Interviewer: The target is a phosphopantetheine-binding protein from Pseudomonadota, possibly a single domain of it. Its site is a largely helical surface with an adjoining loop.

Target sequence: SGEMETALARIWQNLLGLEQVGRHDHFFELGGHSLMIVSLIEELRRLGWQLDVRSVFVTPVLAEMAQAIQRDISAFIVPPNLIPEG

Starting minibinder: NMSFKELAEAVKEAVRMIENGVDEETIKKFIEEKFGKYFSIKVLLELYLFLVQELRKDPNFERARKLYKEAREALKELIEKLEEKEKEEKQ

Modelled complex:
């Protein structure tokens, strides 16, 4: 969607050090590397969104990667040690 | 919580399992058990697993090879940092 694509573009801008990214830009052609993939997935998780590592490679173009992101409203529950039964 | 030593040893074990071709389900269970609280480490190990598997399928996948080398170096640096922090805790 537009919301997810916009958020993803801002994450890419911050990680890649770019002032703007287009919806048809390719993550690895813009300089994406392994630690950036980790940071990308971390930041999406903080927003309550999930992206598999595989999806970064299968859908490396911004607009397509945005469509691979899964939204989970229950994912607003934050961080470690919130699950009572361990 | 795991100590820095325990965490370093768990990362080494995960890397060893991945490099030795242990089945994916076993590796993923180990990663979740040890690194459920350490999301960055979990994702880096999952990335490493994916890249090793891709290079086994297609050794000529140049982007995967480049990223594999980067992930491997990042894991090496992580282990070194954890071992360094363990030494600092003992002082």
């Amino acid at each position: 969607s537009g919301e997810m694509e916009t958020a993803l573009a801002r994450i890419w801008q911050n990680l890649l050090g770019l002032e703007q990214v287009g919806r048809h830009d390719h993550f690895f052609e813009l300089g994406g590397h392994s630690l950036m993939i980790v940071s990308l997935i971390e930041e999406l998780r903080r927003l309550g969104w999930q992206l598999d590592v595989r999806s970064v490679f299968v859908t490396p173009v911004l607009a397509e990667m945005a469509q691979a992101i899964q939204r989970d409203i229950s994912a607003f529950i934050v961080p470690p040690n919130l699950i009572p039964e361990g | 919580n795991m100590s820095f030593k325990e965490l370093a040893e768990a990362v080494k074990e995960a890397v060893r399992m991945i490099e030795n071709g242990v089945d994916e389900e076993t590796i993923k269970k180990f990663i979740e058990e040890k690194f459920g609280k350490y999301f960055s480490i979990k994702v880096l190990l999952e990335l490493y697993l994916f890249l090793v598997q891709e290079l086994r399928k297609d050794p000529n996948f140049e982007r995967a090879r480049k990223l594999y080398k980067e992930a491997r170096e990042a894991l090496k640096e992580l282990i070194e940092k954890l071992e360094e922090k363990e030494k600092e805790e003992k002082q």

How do they meet?

Designer: The binder's third and fourth helices cover hydrophobic target residues, including Val38, Ile41, Val53 and Phe57, alongside the polar Ser34, Glu42 and Arg54. Every structure and outcome here is computed, with nothing measured.

Interviewer: What do I31L and E70Q do to the starting design?

Designer: The pair is computed to be about neutral, so the start remains the running best. Binder position 31, in helix 2, has no lasting contact with the target, and Gln70, in helix 4, keeps glutamate's hydrogen bond to the target's Ser34 backbone.

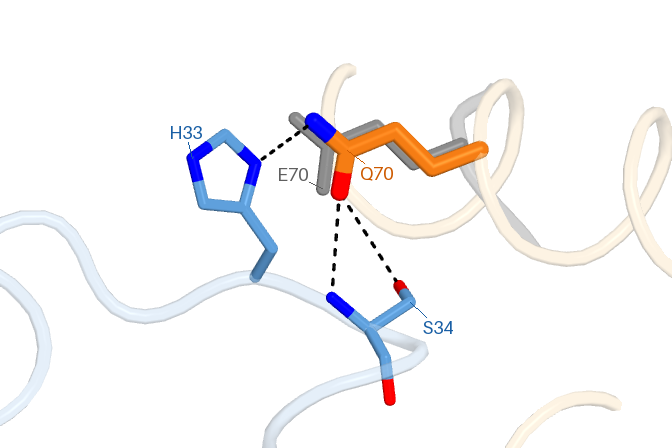
E70Q near target His33 and Ser34, with the old side chain gray, the new one orange and target residues blue. The close-ups each come from a single predicted structure, whose polar contacts are dashed; a bond that most other predictions lack is treated as absent in the text.

Interviewer: And E70P with A71V?

Designer: That mutant is computed to be strongly unfavorable. Val71 rests against target Ser34, but binder positions 67 and 70 both lose their hydrogen bonds to that serine. Proline may also distort the helix, though the two replacements cannot be separated.

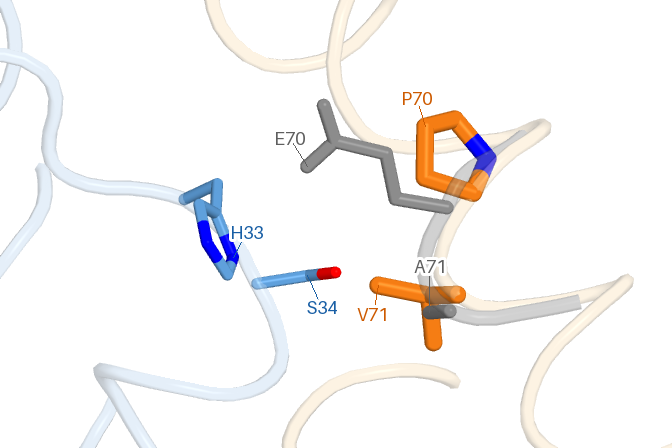
E70P and A71V beside target His33 and Ser34.

Interviewer: What about R63H with E70D?

Designer: Also strongly unfavorable in the computation. His63 still meets target Phe28, but Asp70 only grazes His33 and Ser34. Aspartate is one carbon shorter than glutamate, perhaps too short to keep the hydrogen bond.

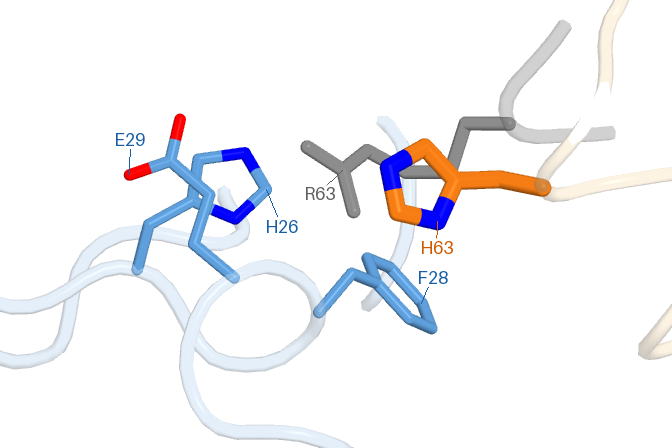
R63H with target His26, Phe28 and Glu29.

Interviewer: How does S40R with E70Q fare?

Designer: It is computed to be favorable and becomes the running best. In helix 3, Ser40 offers just a hydrogen bond to target Glu42. The longer, positive Arg40 forms a salt bridge with that glutamate, lies against Val38 and hydrogen-bonds to Ser39. Gln70 keeps the existing backbone bond and was part of a neutral pair earlier, so arginine seems the likelier contributor.

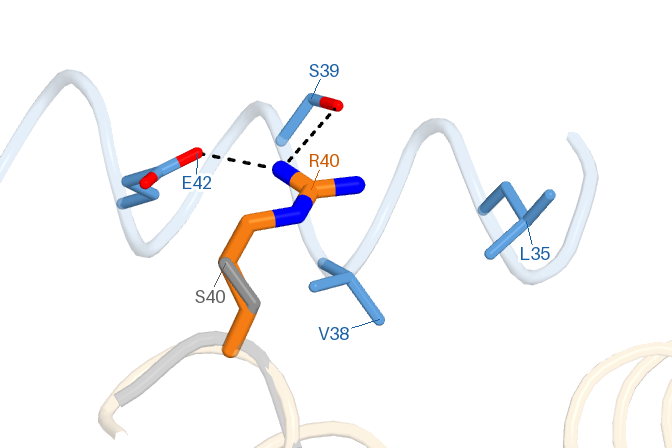
S40R among target Leu35, Val38, Ser39 and Glu42.

Interviewer: With both carried forward, what does A74K do?

Designer: The computed effect is unfavorable. Alanine and lysine both touch target Leu35 from helix 4, so the contacts leave this unexplained. A charged side chain may suit that hydrophobic neighbor less well.

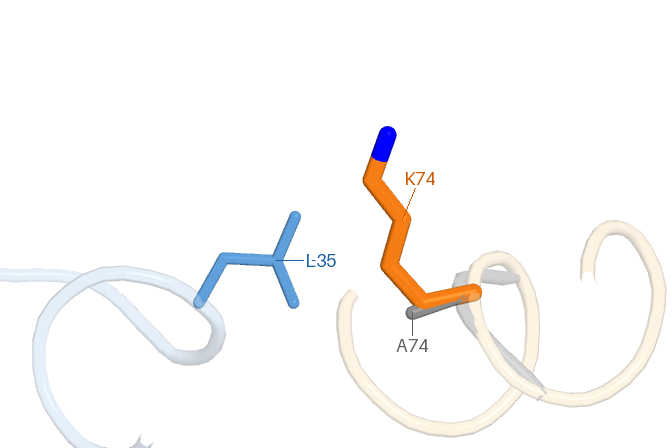
A74K next to target Leu35.

Interviewer: Suppose L47S and F50W come together?

Designer: They are computed to be highly unfavorable. In helix 3, Leu47 covers target Ser34, Ile37, Val53 and Phe57, while Phe50 covers Val53, Arg54 and Phe57. Each new residue retains only Phe57, and binder Arg40 and Gln70 lose hydrogen bonds. A small polar residue beside a bulkier ring probably changes how the helix sits.

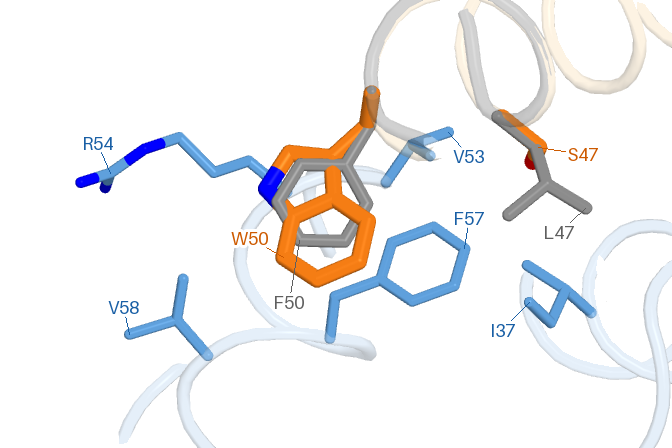
L47S and F50W with target Ile37, Val53, Arg54 and Phe57, the old binder overlaid on the new pose.

Interviewer: What happens with F61H?

Designer: This replacement is computed to be favorable and joins the running best. Phe61, in a binder loop, makes no stable target contact, whereas His61 settles against target Phe57. Binder Arg63 and Ala64 also reach that ring as Leu51 leaves it, and Leu67 gains target Ile37. The smaller, more polar histidine may let the loop and helix 4 sit closer.

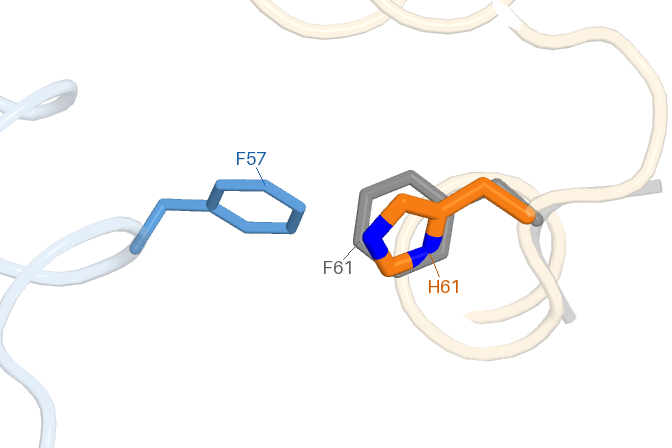
F61H beside target Phe57.

Interviewer: From that design, what about R40Q and E46F?

Designer: Together they are computed to be unfavorable. Gln40 still lies against target Val38 and Glu42 but lacks the salt bridge and the hydrogen bond to Ser39, a plausible cost. Binder Phe46, like the glutamate before it, hardly reaches target Val53.

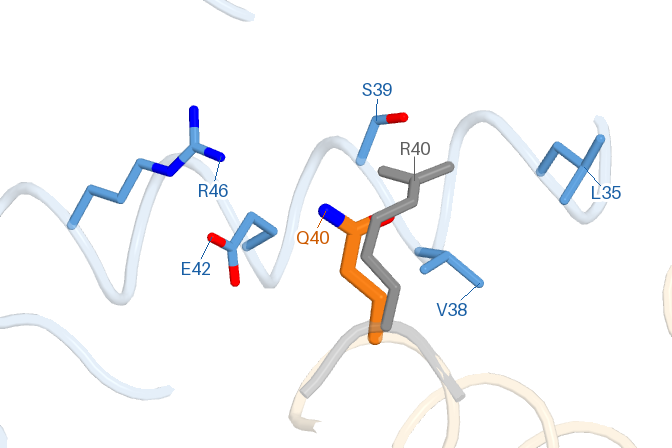
R40Q near target Val38, Ser39 and Glu42.

Interviewer: And Q70L alone?

Designer: It is computed to be very unfavorable. Gln70 touches target His33 and, in the running best, hydrogen-bonds to both the backbone and side chain of Ser34. Leucine keeps only the His33 contact, which suggests that the polar tip is what matters here.

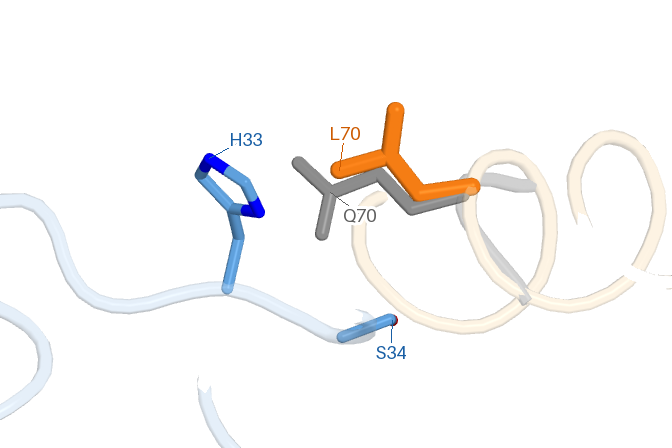
Q70L by target His33 and Ser34, with the old binder superposed on the new pose.

Interviewer: How about L51I?

Designer: Unfavorable, by the computation. Either side chain only brushes target Ser34 from helix 3, so direct contacts explain little. Binder Gln70 loses a hydrogen bond to that serine, hinting at an indirect effect of the altered branching.

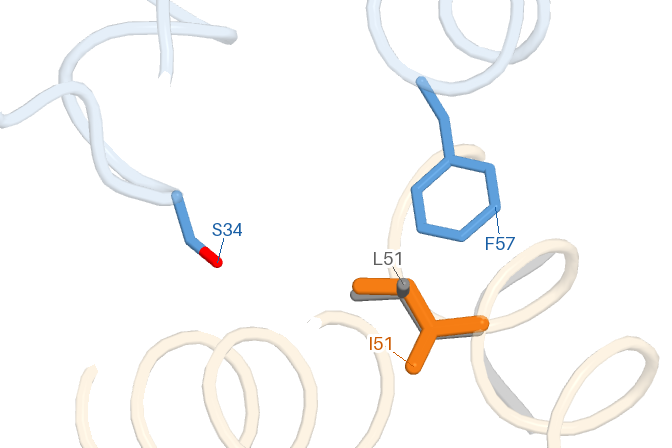
L51I with target Ser34 and Phe57.

Interviewer: What does R40E give?

Designer: A mutant computed to be strongly unfavorable. Glutamate still contacts target Val38 and Glu42, but the salt bridge and the Ser39 hydrogen bond disappear. Placing a negative charge beside Glu42 probably turns attraction into repulsion.

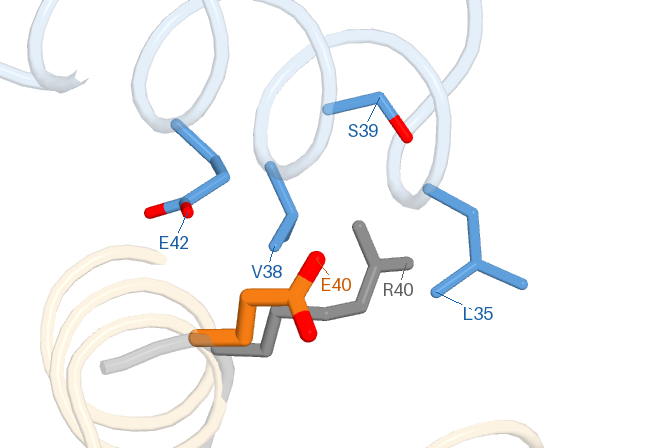
R40E among target Leu35, Val38, Ser39 and Glu42.

Interviewer: And F39I together with L44G?

Designer: That combination is computed to be unfavorable. Binder Phe39 spans target Ile41, Glu42 and Arg45, while isoleucine reaches only Glu42. Gly44 gives up most of leucine's contact with target Val38 and may loosen helix 3. Either loss could be responsible.

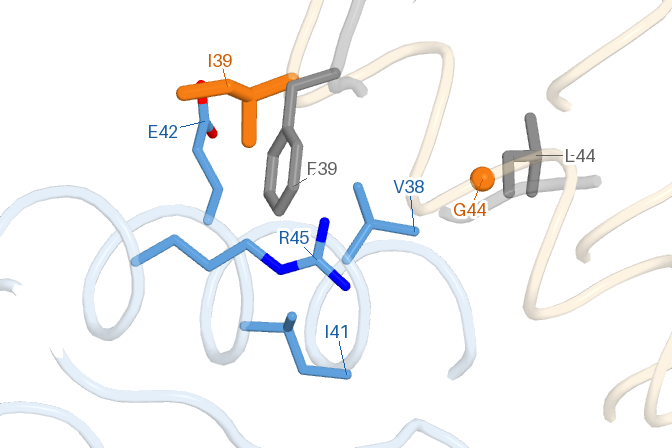
F39I and L44G with target Val38, Ile41, Glu42 and Arg45.

Interviewer: What about F39R with F50Y?

Designer: The computed result is unfavorable by a wide margin. Arg39 gains a salt bridge to target Glu42, but binder Arg40 loses its own. Arg39 also leaves target Ile41 and sits near the like-charged Arg45, while Tyr50 loses target Val53. The pair seems to surrender hydrophobic contact merely to move a salt bridge.

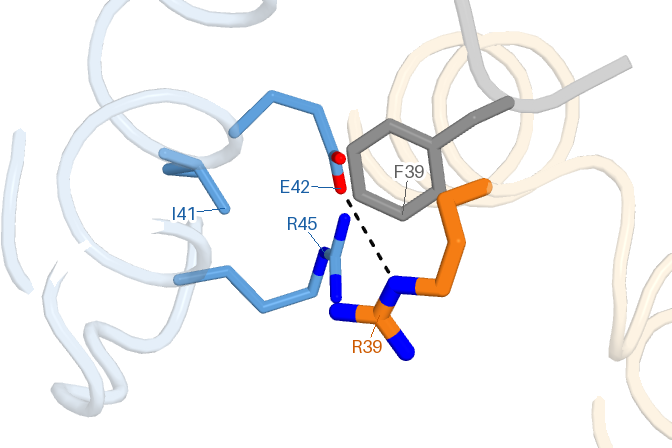
F39R beside target Ile41, Glu42 and Arg45.

Interviewer: And F50Q by itself?

Designer: It is computed to be highly unfavorable. Glutamine hydrogen-bonds to target Arg54 and still touches Phe57, but loses Val53. Binder His61, Arg63 and Ala64 also come away from Phe57. Every mutant altering position 50 loses its Val53 contact, suggesting that phenylalanine fits this patch particularly well.

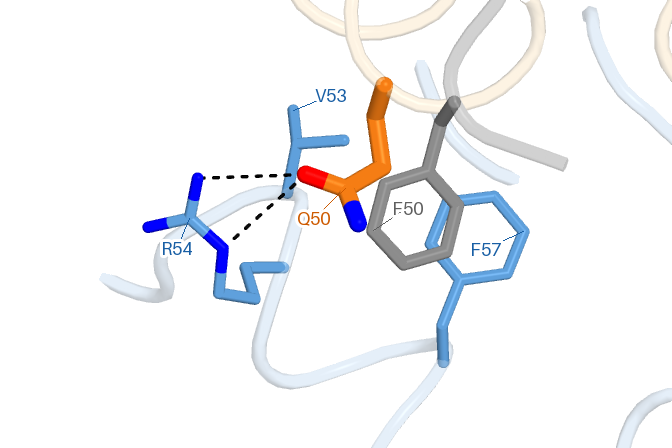
F50Q with target Val53, Arg54 and Phe57.

Interviewer: What do S3T and H61V do?

Designer: They are computed to be roughly neutral and are not kept. Binder position 3 has no persistent target contact, and Val61 only skims target Phe57. Binder Arg63 gains a hydrogen bond to target His26, while Gln70 loses one to Ser34. These changes may offset each other, and histidine's own contact may not be essential.

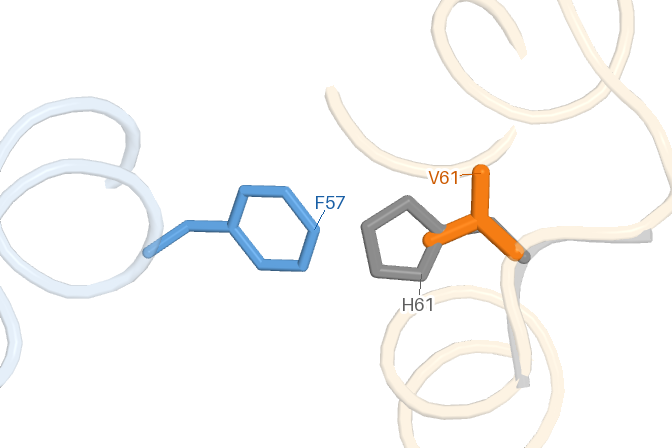
H61V next to target Phe57.

Interviewer: How does L67I fare?

Designer: This one is computed to be unfavorable. From helix 4, Leu67 touches target Phe28, His33, Ile37 and Phe57, and its backbone hydrogen-bonds to Ser34. Isoleucine loses Ile37 and that bond, and binder His61 and Ala64 leave Phe57. Branching nearer the backbone probably fits this spot poorly.

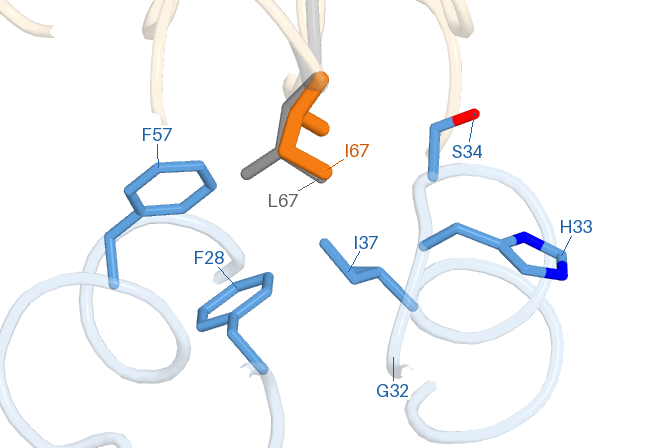
L67I among target Phe28, His33, Ser34, Ile37 and Phe57.

Interviewer: What about R40A?

Designer: The computation finds it unfavorable. Alanine scarcely reaches target Val38 and Glu42 and offers neither the salt bridge nor the Ser39 hydrogen bond. As a single replacement, it supports a contribution from the arginine side chain itself.

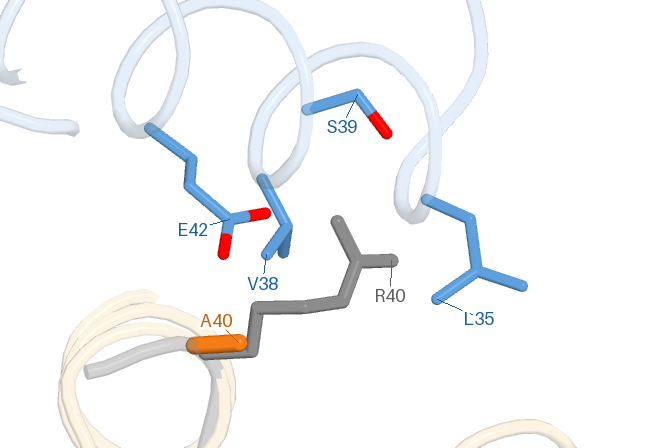
R40A near target Leu35, Val38, Ser39 and Glu42.

Interviewer: And E54G combined with L67I?

Designer: The pair is computed to be strongly unfavorable. Ile67 again loses target Ile37, and binder positions 61, 63 and 64 leave Phe57. Binder Glu54 only grazes target Arg54 and Phe57 in the running best, so losing those contacts hardly explains the drop beyond L67I alone. Glycine may destabilize helix 3.

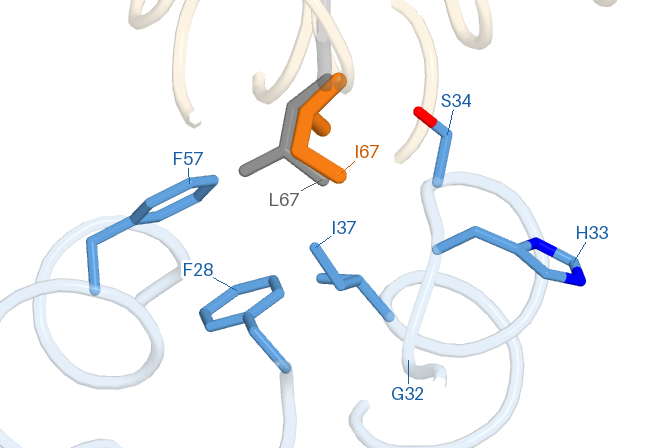
L67I with target Phe28, Ser34, Ile37 and Phe57, the old binder overlaid on the new pose.

Interviewer: What does L47E do?

Designer: It is computed to be unfavorable. Glutamate keeps leucine's contacts with target Ser34, Ile37 and Val53, adding Phe57 and a hydrogen bond to Ser34. However, binder His61, Arg63 and Ala64 lose Phe57, and burying a charge among hydrophobic residues probably costs more than the new bond repays.

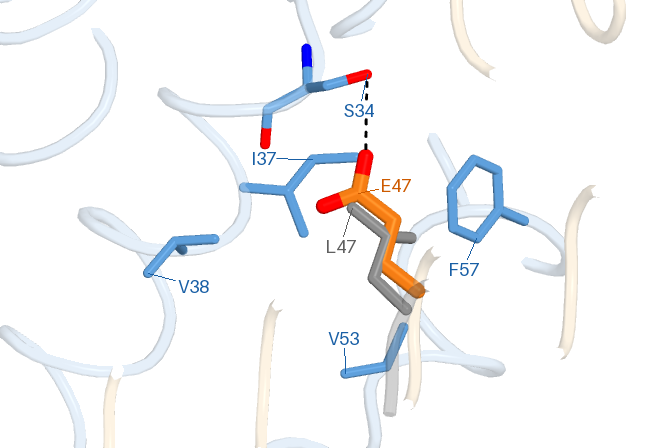
L47E among target Ser34, Ile37, Val53 and Phe57.

Interviewer: Which design comes out best overall?

Designer: The one carrying S40R, F61H and E70Q. It is computed to be far more favorable than the start, with a confidently predicted interface.

Final sequence: NMSFKELAEAVKEAVRMIENGVDEETIKKFIEEKFGKYFRIKVLLELYLFLVQELRKDPNHERARKLYKQAREALKELIEKLEEKEKEEKQ

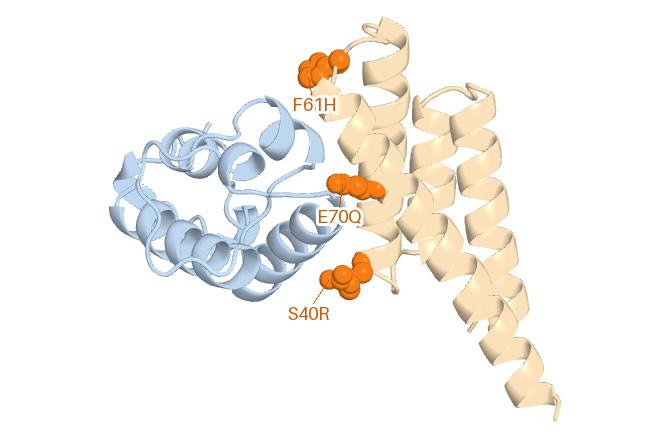
The whole final complex, with the target pale blue, the binder pale orange and the S40R, F61H and E70Q side chains as orange spheres.

Interviewer: So what does this target want from a binder?

Designer: The predictions favor a hydrophobic center, with binder Leu47, Phe50 and Leu67 covering target Ile37, Val53 and Phe57. Binder Phe39 and Leu44 appear to extend it over target Ile41 and Val38, though neither is changed alone. At the edges, they favor a long, positive Arg40 facing target Glu42, and glutamine or glutamate at position 70 to hydrogen-bond with target Ser34. In the binder loop, histidine is preferred to phenylalanine at 61, and valine may serve too.

They disfavor a negative charge at binder position 40, polar residues at 47 or 50, isoleucine at 51 or 67, and lysine at 74. Position 70 should avoid side chains that cannot make its hydrogen bond, and the paired replacements suggest keeping glycine and proline out of the contacting helices.